User: What is the target, and where does the binder sit on it?

Reply: It is shikimate kinase from a Planctomycetaceae bacterium, an enzyme of the pathway to aromatic amino acids. The site spans several helices and adjoining loops, mixing charged and hydrophobic side chains. All structures and outcomes here are computed predictions, untested by experiment.

User: The target sequence is: MIITLIGYRGCGKSSVAPLLADALQCEWVDSDAVIEERAGCSIRQIFESEGETGFRLRETETLQALTAADRASTSGCFVIAAGGGAILAERNRELMKNAGPVVWLDAPDATLAARIAGDINTASRRPSLTGQSVTDEVTAVMSIRRPIYLQTATITVDADANSPDEVCRLILSKLNRGNGAQEVRS

The starting design, a three-helix minibinder, is: MSVEERAERYERIFIEYLEAGASGKEIERLLRYLLRVVEEEVPEEDKKEMKDIAWDLFFALIL

The two are predicted to dock like this:
Amino acid sequence: MIITLIGYRGCGKSSVAPLLADALQCEWVDSDAVIEERAGCSIRQIFESEGETGFRLRETETLQALTAADRASTSGCFVIAAGGGAILAERNRELMKNAGPVVWLDAPDATLAARIAGDINTASRRPSLTGQSVTDEVTAVMSIRRPIYLQTATITVDADANSPDEVCRLILSKLNRGNGAQEVRS
Amino acid sequence: MSVEERAERYERIFIEYLEAGASGKEIERLLRYLLRVVEEEVPEEDKKEMKDIAWDLFFALIL
């Protein structure tokens, strides 16, 4: 079973993925990190040399490799933290949905913006920008992506009101409900 | 013009493109244009910071 986490920057994929993999006794990867490993360079360098077209091709090729049926053969499961824009390509949505559950870590735009603004790397790169500016950016991106996240997800969890540990427990509960059809009301 | 003022203008332009339905390729062309503007119009001491900001804005929308 291959479980893919989707959501925008600040939704908590990098915090939840290792906790979920631990609870399921399996491995996890960040798909953007795998893209960089396979390319032998940073994502920025990929864009500089190959553009958006080259990055998206590498993203799809990486997801195809990560969602292969034998990927979960060692432990029976595998967890993917997908890039925020991975859901934009229909092929990628098909690869993720055919491989197993797709879990959307959902949060309000304001929550995402606050978490992004709190990131040390973001703060050092754009310390002059206001929190309103980050909020405007998130709102613009999410107006396009939110319907696609919703369409792609087989499981949606509230990542605003819940800690990473609570989000992980909610995911596990929803996976068990899917596996045991008799647990409708628990 | 300060880095802060220029960054706000660049962010607004990127957002306007996205809201108008610009493709990933069109947003990439905007990035390339803004990187040329940085090279031609931004004071030397600010060029690295402005290029890094333009890339960060681009990645916020694309990644």
């Amino acid at each position: 079973m291959i479980i893919t986490l989707i959501g925008y920057r600040g939704c908590g994929k990098s915090s939840v993925a290792p906790l979920l993999a631990d609870a399921l006794q399996c491995e996890w990867v960040d798909s953007d990190a795998v893209i960089e490993e396979r390319a032998g360079c940073s994502i920025r360098q990929i864009f500089e040399s190959e553009g958006e077209t080259g990055f998206r091709l590498r993203e799809t090729e990486t997801l195809q490799a990560l969602t292969a049926a034998d990927r979960a053969s060692t432990s029976g499961c595998f967890v993917i933290a997908a890039g925020g824009g991975a859901i934009l390509a229909e092929r990628n949505r098909e690869l993720m949905k055919n491989a197993g559950p797709v879990v959307w870590l959902d949060a309000p735009d304001a929550t995402l913006a606050a978490r992004i603004a709190g990131d040390i790397n973001t703060a050092s790169r754009r310390p002059s920008l206001t929190g309103q500016s980050v909020t405007d950016e998130v709102t613009a991106v999410m107006s396009i992506r939110r319907p696609i996240y919703l369409q792609t997800a087989t499981i949606t969890v509230d990542a605003d009101a819940n800690s990473p540990d609570e989000v992980c427990r909610l995911i596990l509960s929803k996976l068990n409900r899917g596996n045991g059809a008799q647990e409708v009301r628990s | 013009m300060s880095v802060e003022e220029r960054a706000e203008r660049y962010e607004r332009i990127f957002i306007e493109y996205l809201e108008a339905g610009a493709s990933g390729k069109e947003i990439e062309r905007l990035l390339r244009y803004l990187l040329r503007v940085v090279e031609e119009e931004v004071p030397e001491e600010d060029k690295k910071e402005m290029k890094d900001i333009a890339w960060d804005l681009f990645f916020a929308l694309i990644l």

Do lysine in place of Glu4 and phenylalanine in place of Ile62 favour or disfavour binding?

Reply: They are predicted to disfavour it strongly, so the start remains the parent sequence. Lys4 keeps the contact with target Ser128. Near the binder's C-terminus, however, Phe62 loses isoleucine's packing against target Phe47, and the backbones of binder residues 61 and 62 lose hydrogen bonds to target Arg145. The ring may fit poorly there.

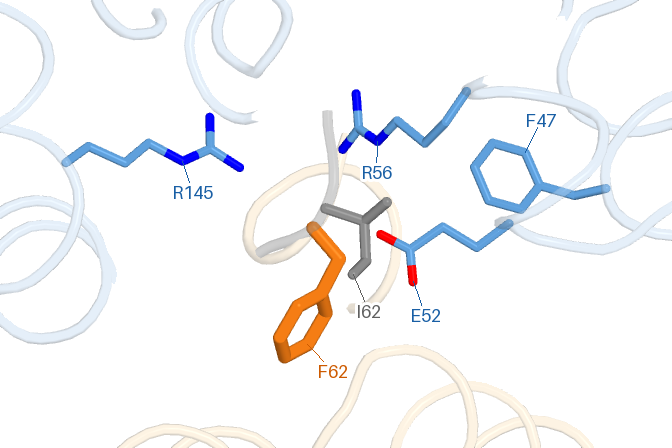
Phenylalanine (orange) in place of Ile62 (gray), with target Phe47, Arg56 and Arg145 in blue. The close-ups each come from a single predicted structure, whose polar contacts are dashed; a bond that most other predictions lack is treated as absent in the text.

User: Do aspartate in place of Glu4, histidine in place of Glu11 and tyrosine in place of Trp55 make a better or worse binder?

Reply: A better one, by prediction, and this candidate becomes the parent sequence. On helix 1, Glu11 sat near the like-charged target Glu137; His11 hydrogen-bonds to it and packs against target Leu129. Binder Glu8 gains hydrogen bonds to target Thr130 and Ser133. Asp4 only grazes the target, and Tyr55 keeps target Arg44 and Glu48 but gives up Phe47. Relieved repulsion is a plausible cause, though no swap is isolated.

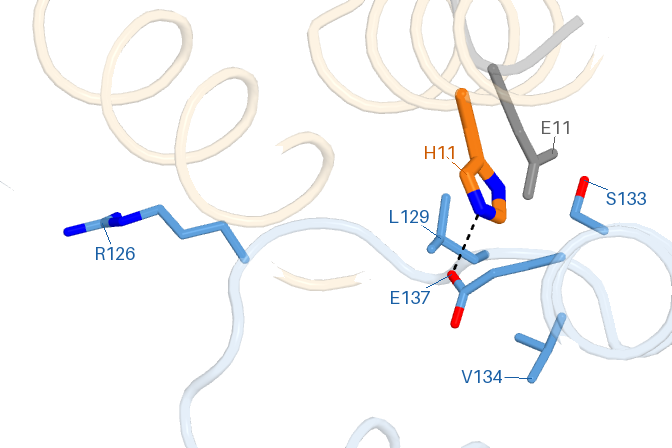
Histidine in place of Glu11, with target Leu129, Ser133 and Glu137.

User: Are tryptophan in place of Glu19 and isoleucine in place of Ala60 favourable or unfavourable?

Reply: Highly unfavourable in the model, so both are dropped. Trp19 packs on target Thr139 and Ala140, where glutamate hardly reached, and Ile60 adds target Ile116, Ile120 and Glu137. Meanwhile binder Glu8 loses its contacts. The extra bulk may shift the binder, but the contacts do not clearly explain so large a decline.

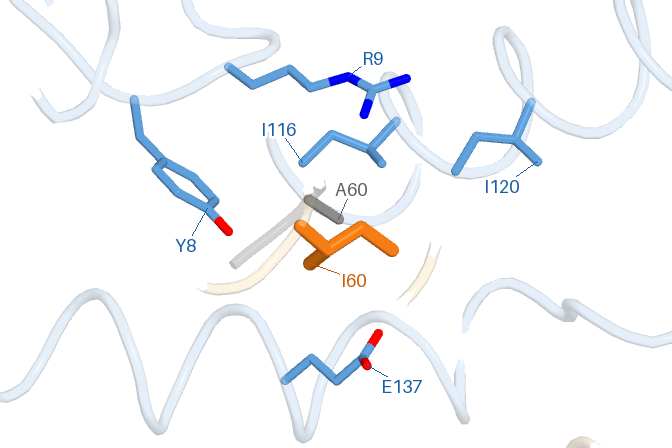
Isoleucine in place of Ala60, with target Ile116, Ile120 and Glu137.

User: Are threonine in place of Ile15 and aspartate in place of Glu19 neutral for binding?

Reply: No, they are predicted to be very detrimental, and the parent sequence stays. Ile15 lies across target Asp136 and Glu137, whereas the smaller, polar threonine reaches only Asp136. Binder Arg12 also loses its salt bridge to that aspartate. Residue 19 is marginal either way, making position 15 the likelier cause.

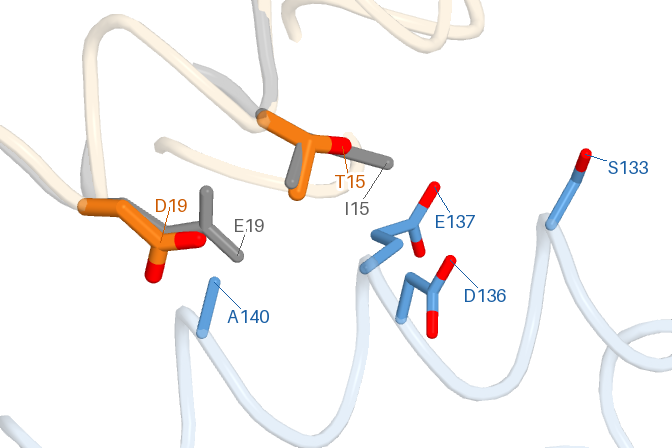
Threonine in place of Ile15 and aspartate in place of Glu19, with target Asp136, Glu137 and Ala140.

User: Which way does binding move with leucine in place of Glu8 and histidine in place of Arg32?

Reply: Predicted binding holds about level, and neither swap is kept. Leucine cannot make Glu8's hydrogen bonds to target Thr130 and Ser133, and His32 loses a faint contact with target Gly51. Those hydrogen bonds therefore seem dispensable.

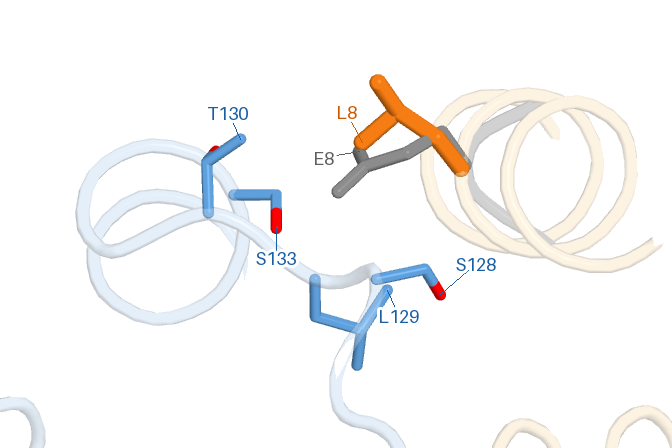
Leucine in place of Glu8, with target Leu129, Thr130 and Ser133.

User: Do alanine in place of Glu28 and glycine in place of Asp56 favour binding?

Reply: They strongly disfavour it in the prediction and are discarded. On helix 2, Glu28 packs against target Gly51 and Glu52 and hydrogen-bonds to the latter's backbone; alanine makes no lasting contact. Asp56 only brushed target Arg125, but flexible glycine may destabilise helix 3. Binder Leu63 also loses its backbone bond to target Arg145.

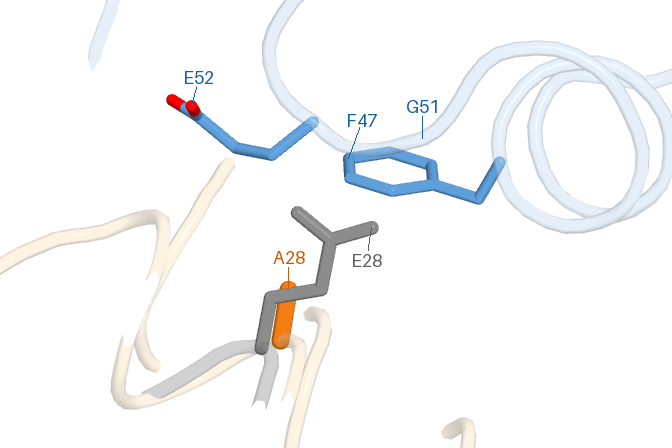
Alanine in place of Glu28, with target Phe47, Gly51 and Glu52.

User: Is the binder better or worse with valine in place of Phe58 and tyrosine in place of Phe59?

Reply: Worse, as modelled, so both phenylalanines stay. Val58 still meets target Phe47, but Phe59's packing against target Ile43, Arg44 and Phe47 dwindles to glancing contact with tyrosine. Binder Leu63 loses target Ile43 and Arg145 too. A hydroxyl may be unwelcome in this hydrophobic patch, and valine is also a poor helix former.

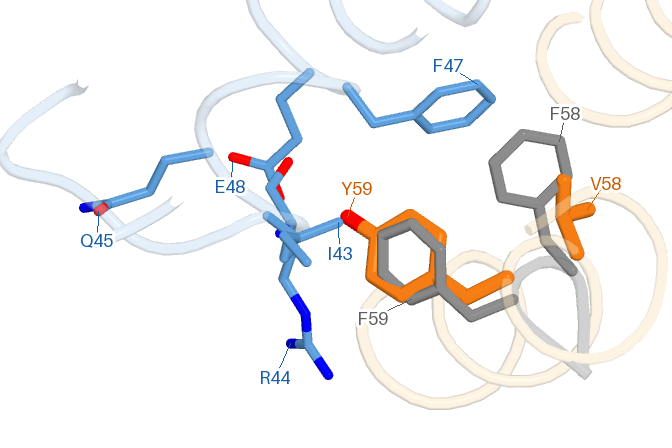
Valine in place of Phe58 and tyrosine in place of Phe59, with target Ile43, Arg44 and Phe47.

User: How favourable are leucine in place of His11, alanine in place of Tyr55 and aspartate in place of Ala60?

Reply: The computed effect is unfavourable, and none is kept. Leu11 packs well but cannot hydrogen-bond to target Glu137. Ala55 gives up tyrosine's packing on target Arg44 and Glu48, and binder Asp52 loses its salt bridge to Arg44. Asp60 gains salt bridges to target Arg9 and Arg126, yet sits near the negative Glu137. The new ion pairs apparently cannot offset the losses.

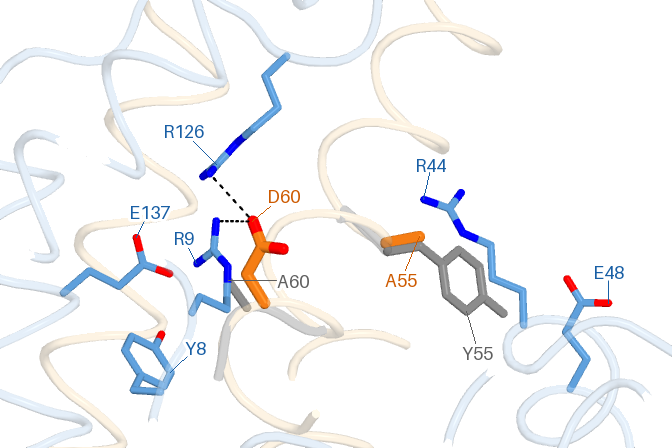
Alanine in place of Tyr55 and aspartate in place of Ala60, with target Arg9, Arg44, Glu48, Arg126 and Glu137.

User: Is it neutral to put lysine in place of Ile15, leucine in place of Phe58 and isoleucine in place of Leu61?

Reply: No, the predicted harm is large, and the parent sequence stands. Lys15 forms a salt bridge with target Asp136 but, like threonine, loses Glu137. Ile61 also loses packing on that glutamate, while Leu58 retains target Phe47. Covering the glutamate's nonpolar stem may matter more than adding an ion pair.

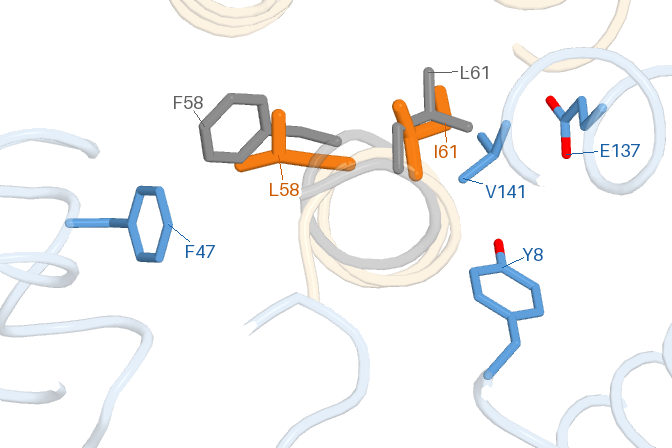
Leucine in place of Phe58 and isoleucine in place of Leu61, with target Phe47, Glu137 and Val141.

User: In which direction do threonine in place of Asp4 and methionine in place of Leu63 take binding?

Reply: Neither up nor down appreciably, by prediction, so they are not adopted. Thr4 settles against target Ser128, which aspartate only grazed. Met63 keeps target Ile43 but trades Phe47, Phe55 and the Arg145 bond for backbone hydrogen bonds with target Gly84 and Gly85. The terminus seems able to find a comparable alternative fit.

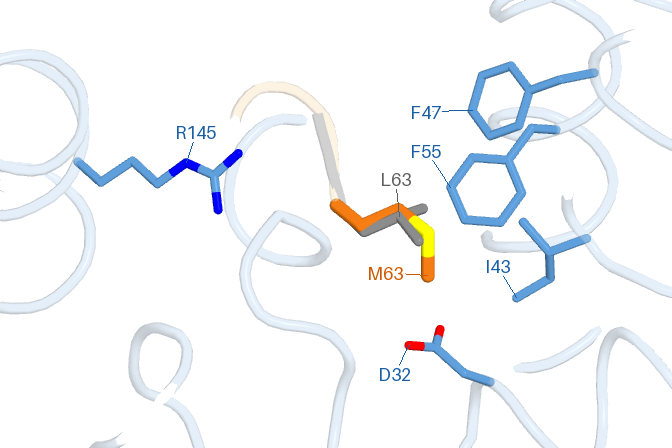
Methionine in place of Leu63, with target Ile43, Phe47, Phe55 and Arg145.

User: Do threonine in place of Ile15, asparagine in place of Leu61 and valine in place of Leu63 help or hinder binding?

Reply: They are expected to hinder it severely and are dropped. The model cannot place this candidate reliably, so its contacts are unknown. The swaps shrink or make polar the side chains that met target Asp136, Glu137 and the Ile43 patch, which may leave too little hydrophobic anchoring.

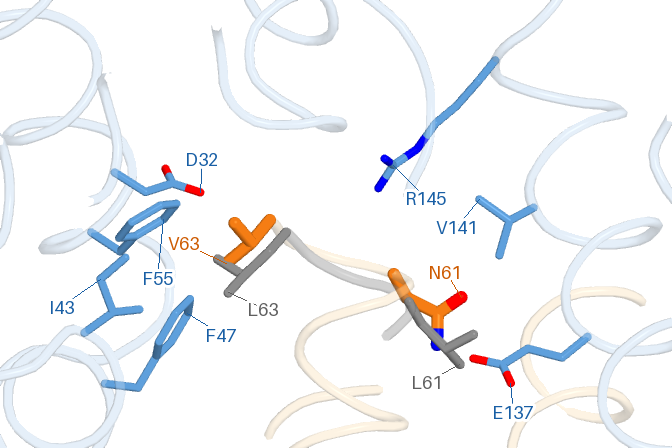
Asparagine in place of Leu61 and valine in place of Leu63, with target Ile43, Phe47, Phe55, Glu137 and Arg145.

User: Do serine in place of Leu18, tryptophan in place of Phe59 and tyrosine in place of Ala60 give a better or worse binder?

Reply: A far worse one in the prediction, leaving the parent sequence unchanged. Leu18 covers target Ala140, Val141 and Ile144, a nonpolar surface that serine scarcely reaches. Trp59 loses target Ile43, while Tyr60 adds target Arg9 and Ile120. Lost hydrophobic packing in both areas could explain the decline.

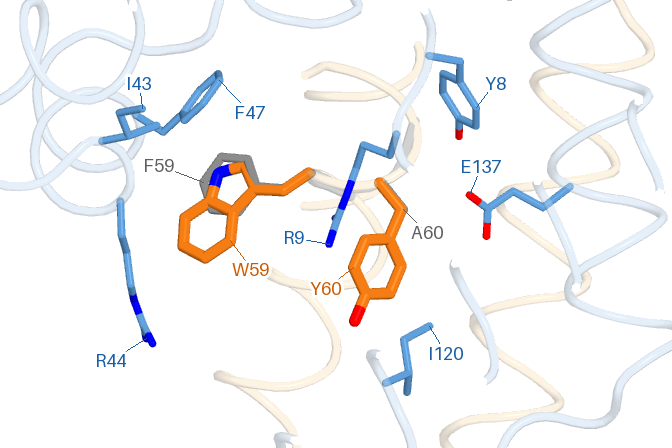
Tryptophan in place of Phe59 and tyrosine in place of Ala60, with target Arg9, Ile43, Phe47 and Ile120.

User: Are glutamine in place of Lys25 and phenylalanine in place of Glu28 favourable or unfavourable?

Reply: Favourable, as computed, and this candidate is the new parent sequence. Gln25 hydrogen-bonds to target Thr53, which lysine only brushed. Phe28 gives up the hydrogen bond to target Glu52's backbone, but keeps packing on Gly51 and Glu52, removes a like-charge pairing and reaches target Phe47. Either swap may contribute.

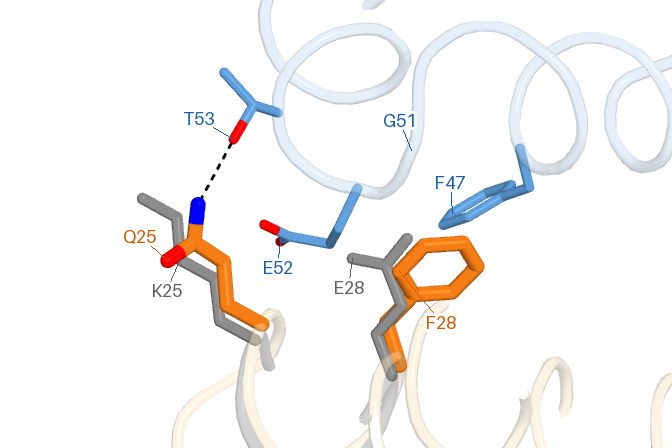
Glutamine in place of Lys25 and phenylalanine in place of Glu28, with target Phe47, Gly51, Glu52 and Thr53.

User: Are alanine in place of Val38 and glutamate in place of Asp56 neutral?

Reply: Yes, they are predicted to be about neutral, and the parent sequence is retained. Position 38 has no persistent target contact with either residue, and both acids at 56 merely skim target Arg125 and Arg126.

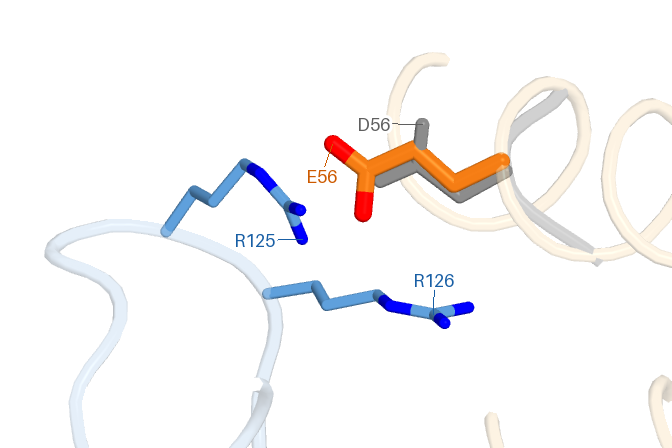
Glutamate in place of Asp56, with target Arg125 and Arg126.

User: Which way does binding go with aspartate in place of Phe28 and serine in place of Ala60?

Reply: Downward in the model, so neither is kept. Asp28 regains the bond to target Glu52's backbone but loses Phe47. Ser60 replaces alanine's packing on target Arg9 with hydrogen bonds to Arg9 and Arg126. These polar gains apparently fall short of the lost packing.

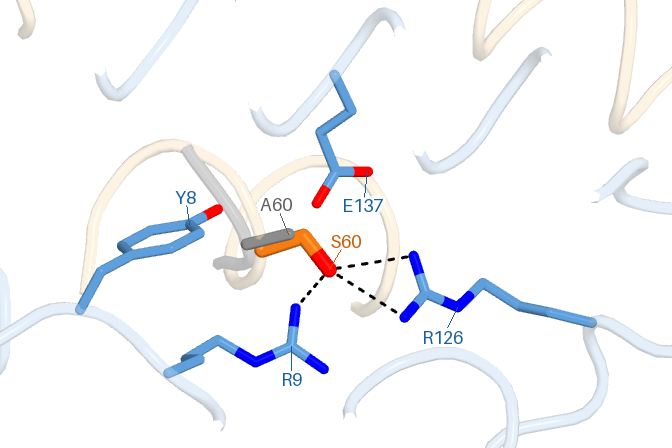
Serine in place of Ala60, with target Arg9, Arg126 and Glu137.

User: Do aspartate in place of Phe28 and threonine in place of Leu57 favour or disfavour binding?

Reply: They are predicted to disfavour it and are dropped. Thr57 hydrogen-bonds to target Arg126, which leucine hardly met, but Asp28 again loses target Phe47, and binder Ala7 and Glu8 lose contacts with the target's loop from Pro127 to Thr130. Both Asp28 candidates decline, which points to the ring's value without isolating it.

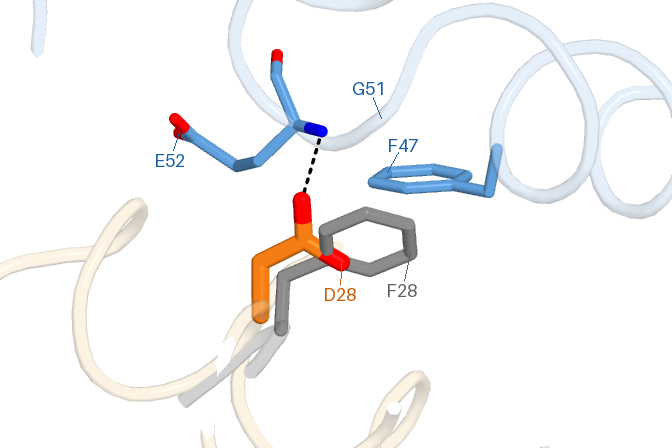
Aspartate in place of Phe28, with target Phe47, Gly51 and Glu52.

User: Which design is best overall?

Reply: The one carrying Asp4, His11, Gln25, Phe28 and Tyr55, predicted to bind far better than the start, with a confidently modelled interface.

Its sequence is: MSVDERAERYHRIFIEYLEAGASGQEIFRLLRYLLRVVEEEVPEEDKKEMKDIAYDLFFALIL

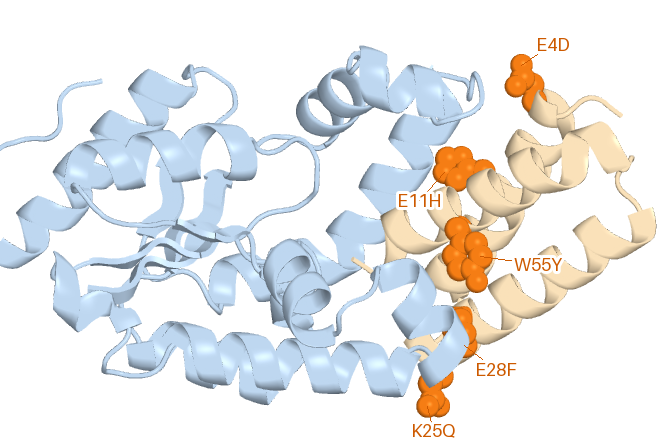
The final complex, with the target pale blue, the binder pale orange and side chains that differ from the start as orange spheres.

User: What does this target want from a binder?

Reply: The predictions favour hydrophobic side chains around target Ile43 and Phe47: binder Phe28, Phe58, Phe59, Ile62 and a long residue at 63, with the C-terminal backbone hydrogen-bonded to target Arg56 and Arg145. On helix 1, they favour aliphatic Ile15 and Leu18 against the target helix from Asp136 to Ile144, and a hydrogen-bond donor such as His11 facing target Glu137. Binder Gln25 suits target Thr53, while binder Asp52 and an aromatic residue at 55 suit target Arg44. Binder positions 8, 32 and 38 appear more tolerant.

They weigh against acids at 11 and 28, polar residues at 15 and 18, larger rings at 59 and 62, glycine at 56, and replacing Ala60 or Leu61. Because the swaps come in groups, each preference is an inference, but new polar bonds repeatedly fail to make up for lost packing.